A phenylalanine on a loop near the target's C-terminus marked this site, with aromatic side chains and several glutamates around it. The target was a cupin domain-containing protein from Bacillaceae, and the binder was a 64-residue minibinder. All structures and binding outcomes here came from prediction, with nothing measured in an assay.

Target sequence: MIEGKVNIKQLTDSIKKQYDNFVLANINDHCVRVAVFEGVYEWHSHPDSDESFLVLEGELQIDIEGLEEPIILQPQDFYTVTAGIVHRTRASCRTVNLCFEKDEAETVFITDNRP

Starting binder: QELTDEEELAFLKRVIGEAMATPGGVIPSEYFHQLRDLAFINEEAREFFQEVQKYRREQKARAQ

The binder met the target mainly through its second and third helices. Each candidate was compared with the parent sequence, the best design up to that point.

The first candidate, A39T, changed a second-helix alanine that packed on the target's Phe109. Scoring suggested far poorer binding, and the parent sequence stayed. No reliable pose emerged, perhaps because a larger, branched side chain did not fit against the ring.

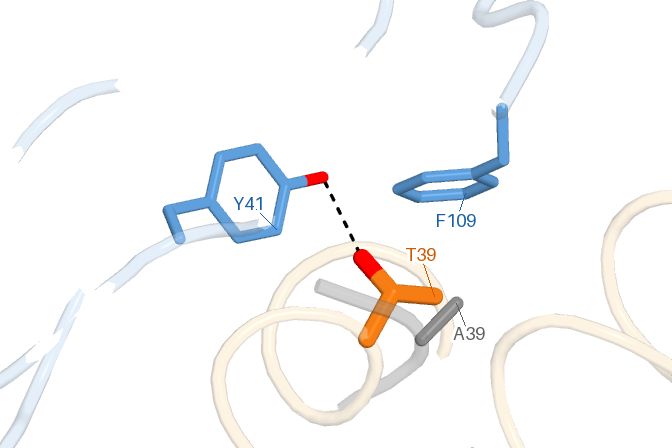
A39T beside target Tyr41 and Phe109, with the old side chain gray, the new one orange and target residues blue. The close-ups each come from a single predicted structure, whose polar contacts are dashed; the text follows the consensus of the predictions, so the two can differ.

F32Y/Q50P changed Phe32, which rested on target Glu104, and third-helix Gln50, which grazed target Phe109. The sequence containing both was predicted to bind more tightly and became the parent sequence. Tyr32 still lay on Glu104, while Pro50 made no lasting contact. Binder His33 left target Val23 and Arg33 and hydrogen-bonded to Glu104, as binder Ser29 lost its own bond there. This rearrangement may have helped, but neither substitution could be credited alone.

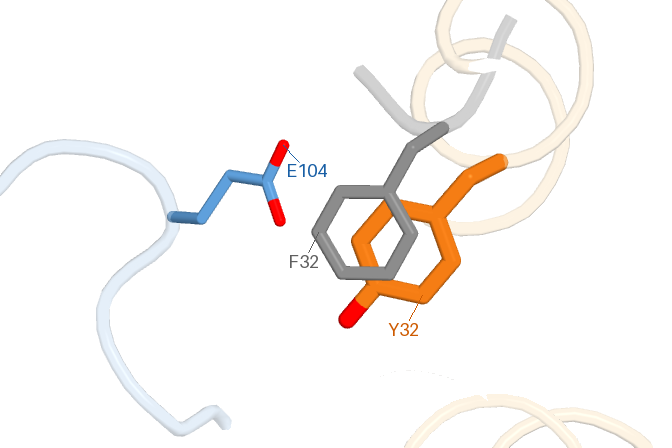
F32Y with target Glu104.

Y32F/A39L restored the phenylalanine beside target Glu104 and enlarged the alanine on target Phe109. Model output indicated severely impaired binding, and the pair was dropped. The binder could not be placed with confidence. Since the starting design had accommodated Phe32, crowding by Leu39 was the likelier cause, in line with the threonine result.

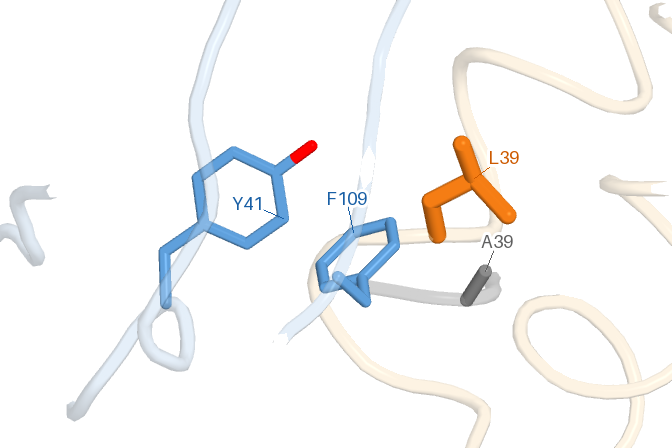
A39L with target Tyr41 and Phe109.

E2V altered an N-terminal loop residue whose initial salt bridge to target Lys17 was absent in the parent sequence. With valine engineered in, the target was expected to find the binder an essentially unchanged partner, so Glu2 stayed. Valine made no stable contact either.

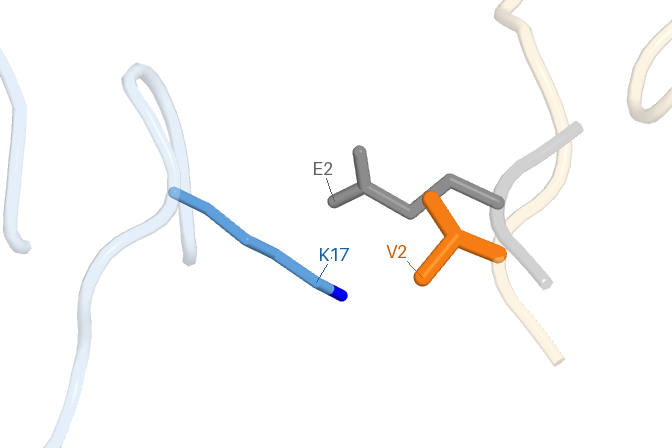
E2V with target Lys17.

F49T/K60S replaced two third-helix residues: Phe49, packed on target Thr107 and Phe109, and Lys60, salt-bridged to target Glu104. Introducing them lowered predicted binding sharply, and they were discarded. There was no dependable pose. Losing either the aromatic cover or the charge pair could have been responsible.

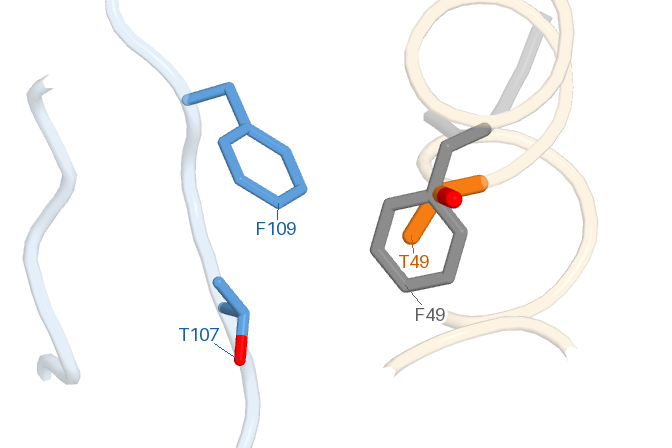
F49T with target Thr107 and Phe109.

R57M removed a third-helix arginine that, in the parent sequence, formed a salt bridge with target Asp48. Scoring suggested better binding, and this candidate became the parent sequence. Met57 only brushed target Glu106, so the contacts did not explain the gain, though the salt bridge was evidently dispensable.

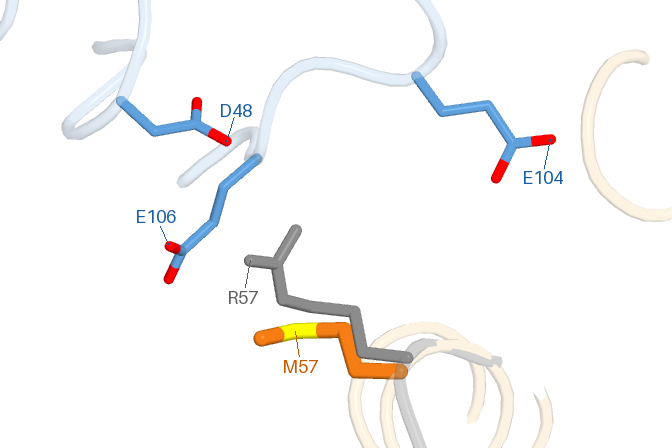
R57M with target Asp48, Glu104 and Glu106.

R46V shortened Arg46, which lay early in the third helix against target Glu42 and Phe109. The resulting sequence was predicted to bind far more loosely and was set aside. Valine kept Phe109 but lost Glu42, probably for lack of reach.

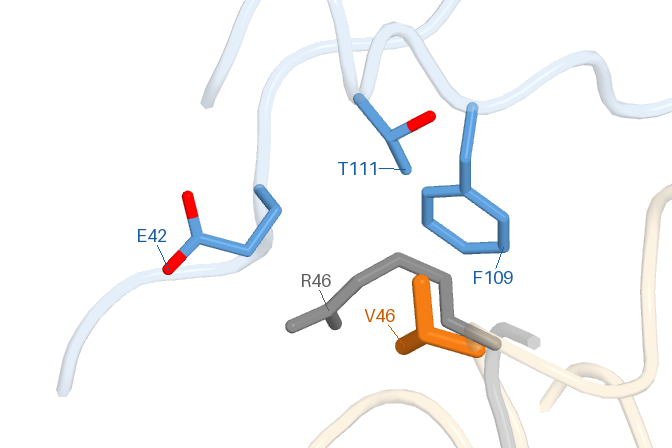
R46V with target Glu42, Phe109 and Thr111.

K60R exchanged the lysine paired with target Glu104 for another cation. Modelled binding was about unaltered, and Lys60 remained. Arginine preserved the salt bridge and added packing on Glu104, suggesting that either positive side chain could serve.

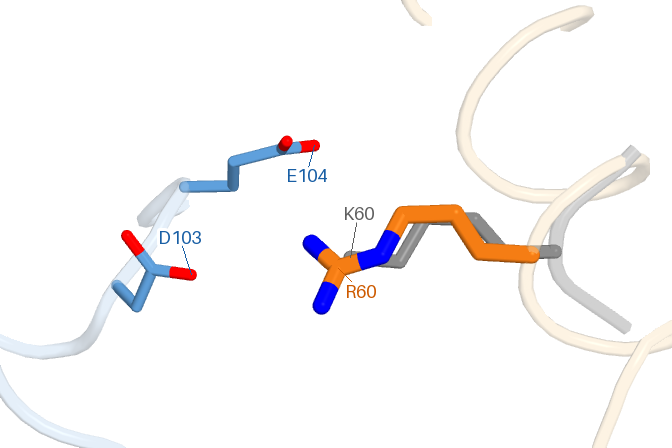
K60R with target Asp103 and Glu104.

E2D/R36K changed Glu2, now faintly touching target Lys17, and second-helix Arg36, which salt-bridged target Glu101 and hydrogen-bonded to target Thr107 despite the nearby positive charge of target Arg33. The pair made the binder a looser predicted partner and was not kept. Lys36 held Thr107 and bonded to the backbone of target Ala105, but lost Glu101. Binder Tyr32 also came off target Glu104, and Asp2 had no regular partner. Given the earlier tolerance at position 2, the lost salt bridge was a plausible cause, though it was not isolated.

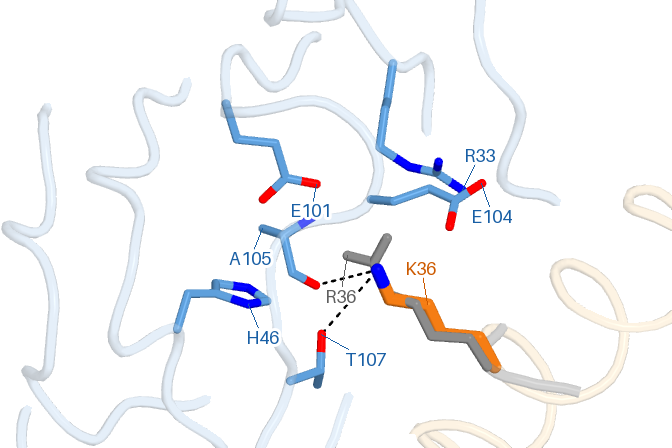
R36K with target Arg33, Glu101, Ala105 and Thr107.

R46K put a different cation in place of the arginine on target Glu42 and Phe109. Introducing it lowered predicted binding, so Arg46 stayed. Lysine touched only Phe109, implying that positive charge could not by itself replace arginine's reach and flat guanidinium group.

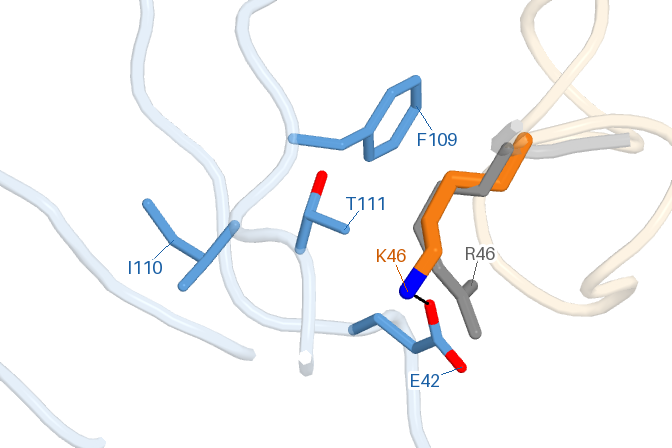
R46K with target Glu42 and Phe109.

R46M placed a flexible, neutral chain at that same spot between target Glu42 and Phe109. Scoring suggested poorer binding, and the parent sequence stood. Methionine kept both contacts, so packing alone seemed insufficient; arginine's charge near the glutamate may also have counted.

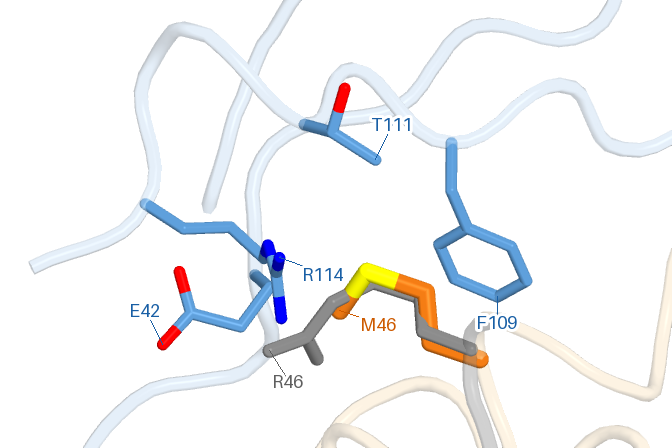
R46M with target Glu42 and Phe109.

H33Y/Q53Y changed second-helix His33, which packed on and hydrogen-bonded to target Glu104, and third-helix Gln53, which lay on target Glu106 and bonded to the backbone of target Thr107. This sequence was predicted to bind much more loosely and was rejected. Both hydrogen bonds vanished: Tyr33 merely packed on Glu104, and Tyr53 skimmed target Glu106, Thr107 and Val108. The binder's Tyr32 packing and its Arg36 and Arg56 salt bridges went too, as though one or both new rings had displaced the acidic loop.

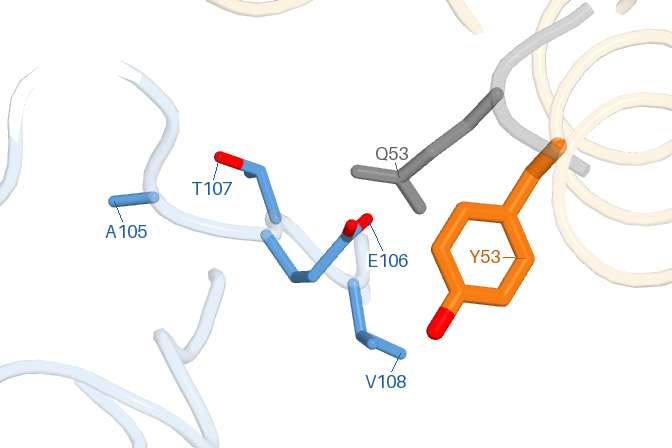
Q53Y with target Glu106, Thr107 and Val108.

F40N/M57L altered Met57, in slight contact with target Glu106, and second-helix Phe40, which nestled among target Tyr41, His44, Thr107 and Phe109 and made a backbone-to-backbone hydrogen bond with target Glu42. Modelled binding was greatly impaired, and neither substitution was retained. Asn40 kept the backbone bond, Tyr41 and Phe109 but lost His44 and Thr107. Leu57 packed on Glu106, and hydrogen bonds from binder Ser29, His33 and Asp37 shifted. An underfilled aromatic pocket was the likeliest explanation, although leucine could have contributed.

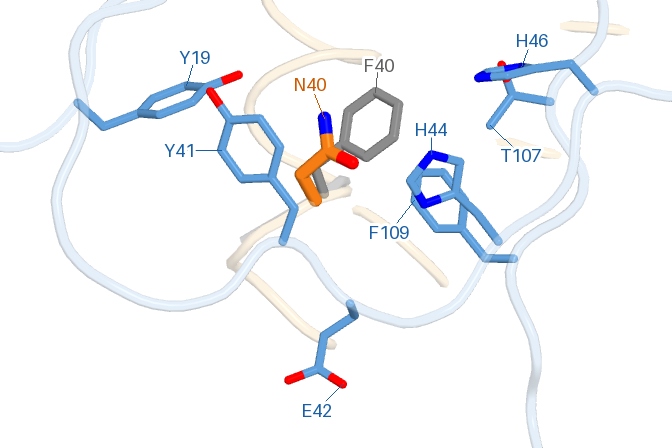
F40N with target Tyr41, Glu42, His44, Thr107 and Phe109.

R46Y substituted a ring for the arginine lying on target Glu42 and Phe109. The target was expected to find this a far looser partner, and it went no further. Tyrosine packed on Phe109 and target Thr111 but left Glu42, perhaps too rigid to follow arginine's path. Binder His33 lost its bond to target Glu104, and gains elsewhere, including a salt bridge from binder Glu8 to target Lys17, did not compensate.

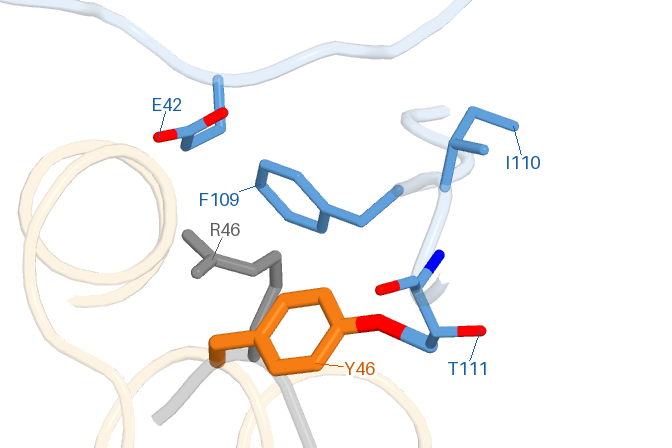
R46Y with target Glu42, Phe109 and Thr111.

R46L set a branched hydrophobe where arginine met target Glu42 and Phe109. Introducing it cut predicted binding steeply, and Arg46 was retained. Leucine kept both contacts, and binder Asp37 gained a backbone hydrogen bond involving target Tyr19, so the contacts did not account for the fall. Across these variants, long, flexible chains lost less than branched or aromatic ones, suggesting that shape mattered alongside charge.

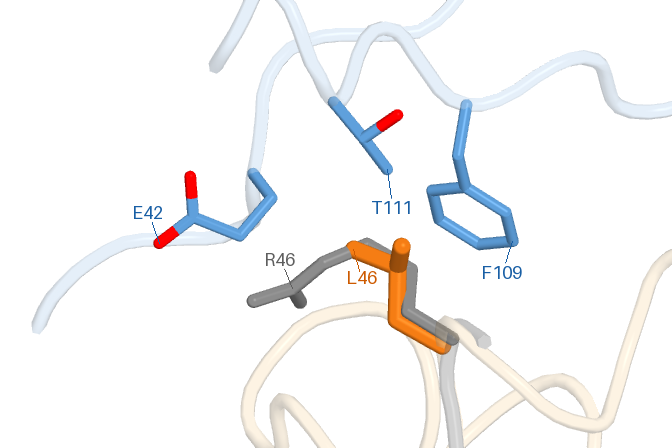
R46L with target Glu42 and Phe109.

H33K/F40W replaced the histidine bonded to target Glu104 and the phenylalanine in the pocket by target Tyr41 and Phe109. Scoring suggested much poorer binding, so the parent sequence held. Lys33 traded that hydrogen bond for a salt bridge to target Asp103, while binder Ser29 bonded to Glu104. Trp40 kept most pocket contacts, hydrogen-bonded to target His44 and reached target Arg33, but lost target Thr107. The larger ring may have fitted badly, though its effect was inseparable from the lysine's.

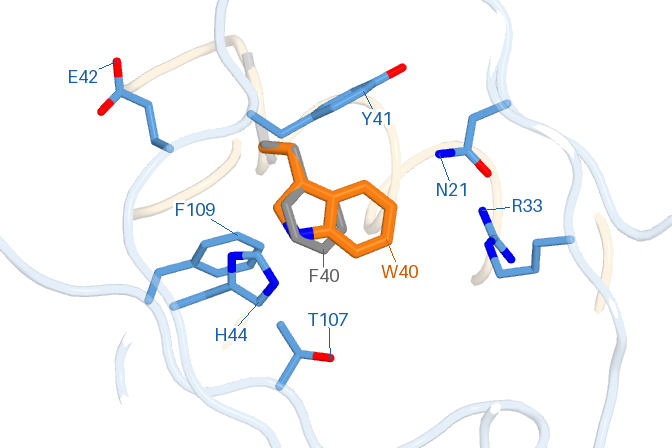
F40W with target Arg33, Tyr41, His44, Thr107 and Phe109.

E47R reversed the charge of a third-helix residue with no persistent target contact. The sequence was predicted to bind about as tightly as before, and Glu47 stayed. Arginine found no lasting partner either, so the position probably lay outside the interface.

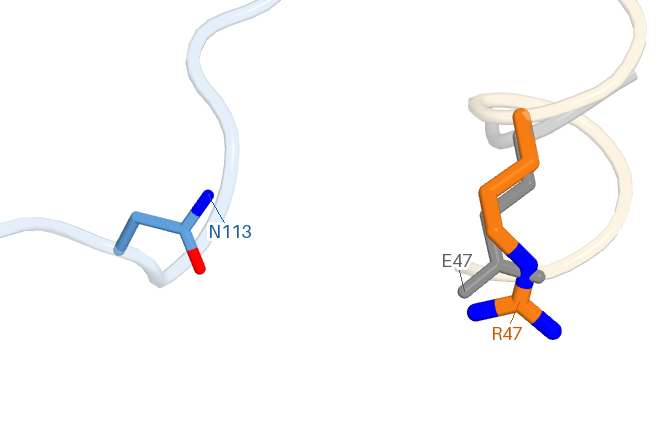
E47R with target Asn113.

The best design carried F32Y/Q50P/R57M. It was predicted to bind better than the start, with a confidently modelled interface.

Final binder: QELTDEEELAFLKRVIGEAMATPGGVIPSEYYHQLRDLAFINEEAREFFPEVQKYRMEQKARAQ

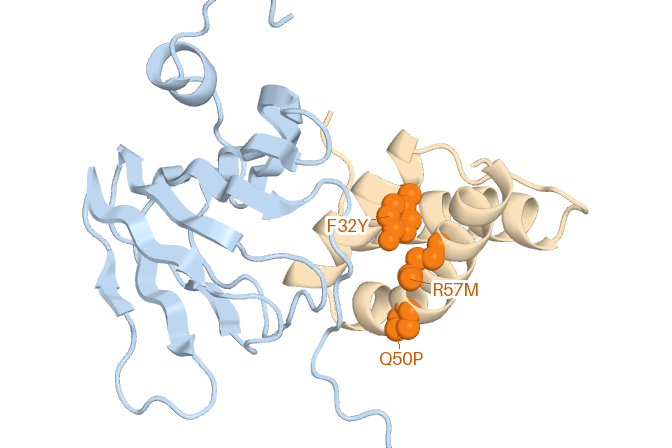
The final complex, with the target pale blue, the binder pale orange and side chains differing from the start shown as orange spheres.

The predictions favored close packing around target Phe109: a small alanine at binder position 39, phenylalanines at 40 and 49, and arginine at 46, which also reached target Glu42 and outperformed every replacement tried. Binder Ile41 on target Tyr19 and Tyr41, and binder Asp37 paired with target Arg33, were present but untested.

Along the target's acidic stretch, the favored binder offered Arg36 to Glu101, Gln53 to the Thr107 backbone, and Tyr32, His33, Arg56 and a cation at 60 to Glu104. Methionine was preferred to arginine at binder position 57, while positions 2 and 47 appeared tolerant. The predictions argued against enlarging Ala39 or replacing Arg46 and, on the weaker evidence of paired substitutions, against resizing Phe40, shrinking Phe49, or disturbing the polar contacts of His33, Arg36 and Gln53.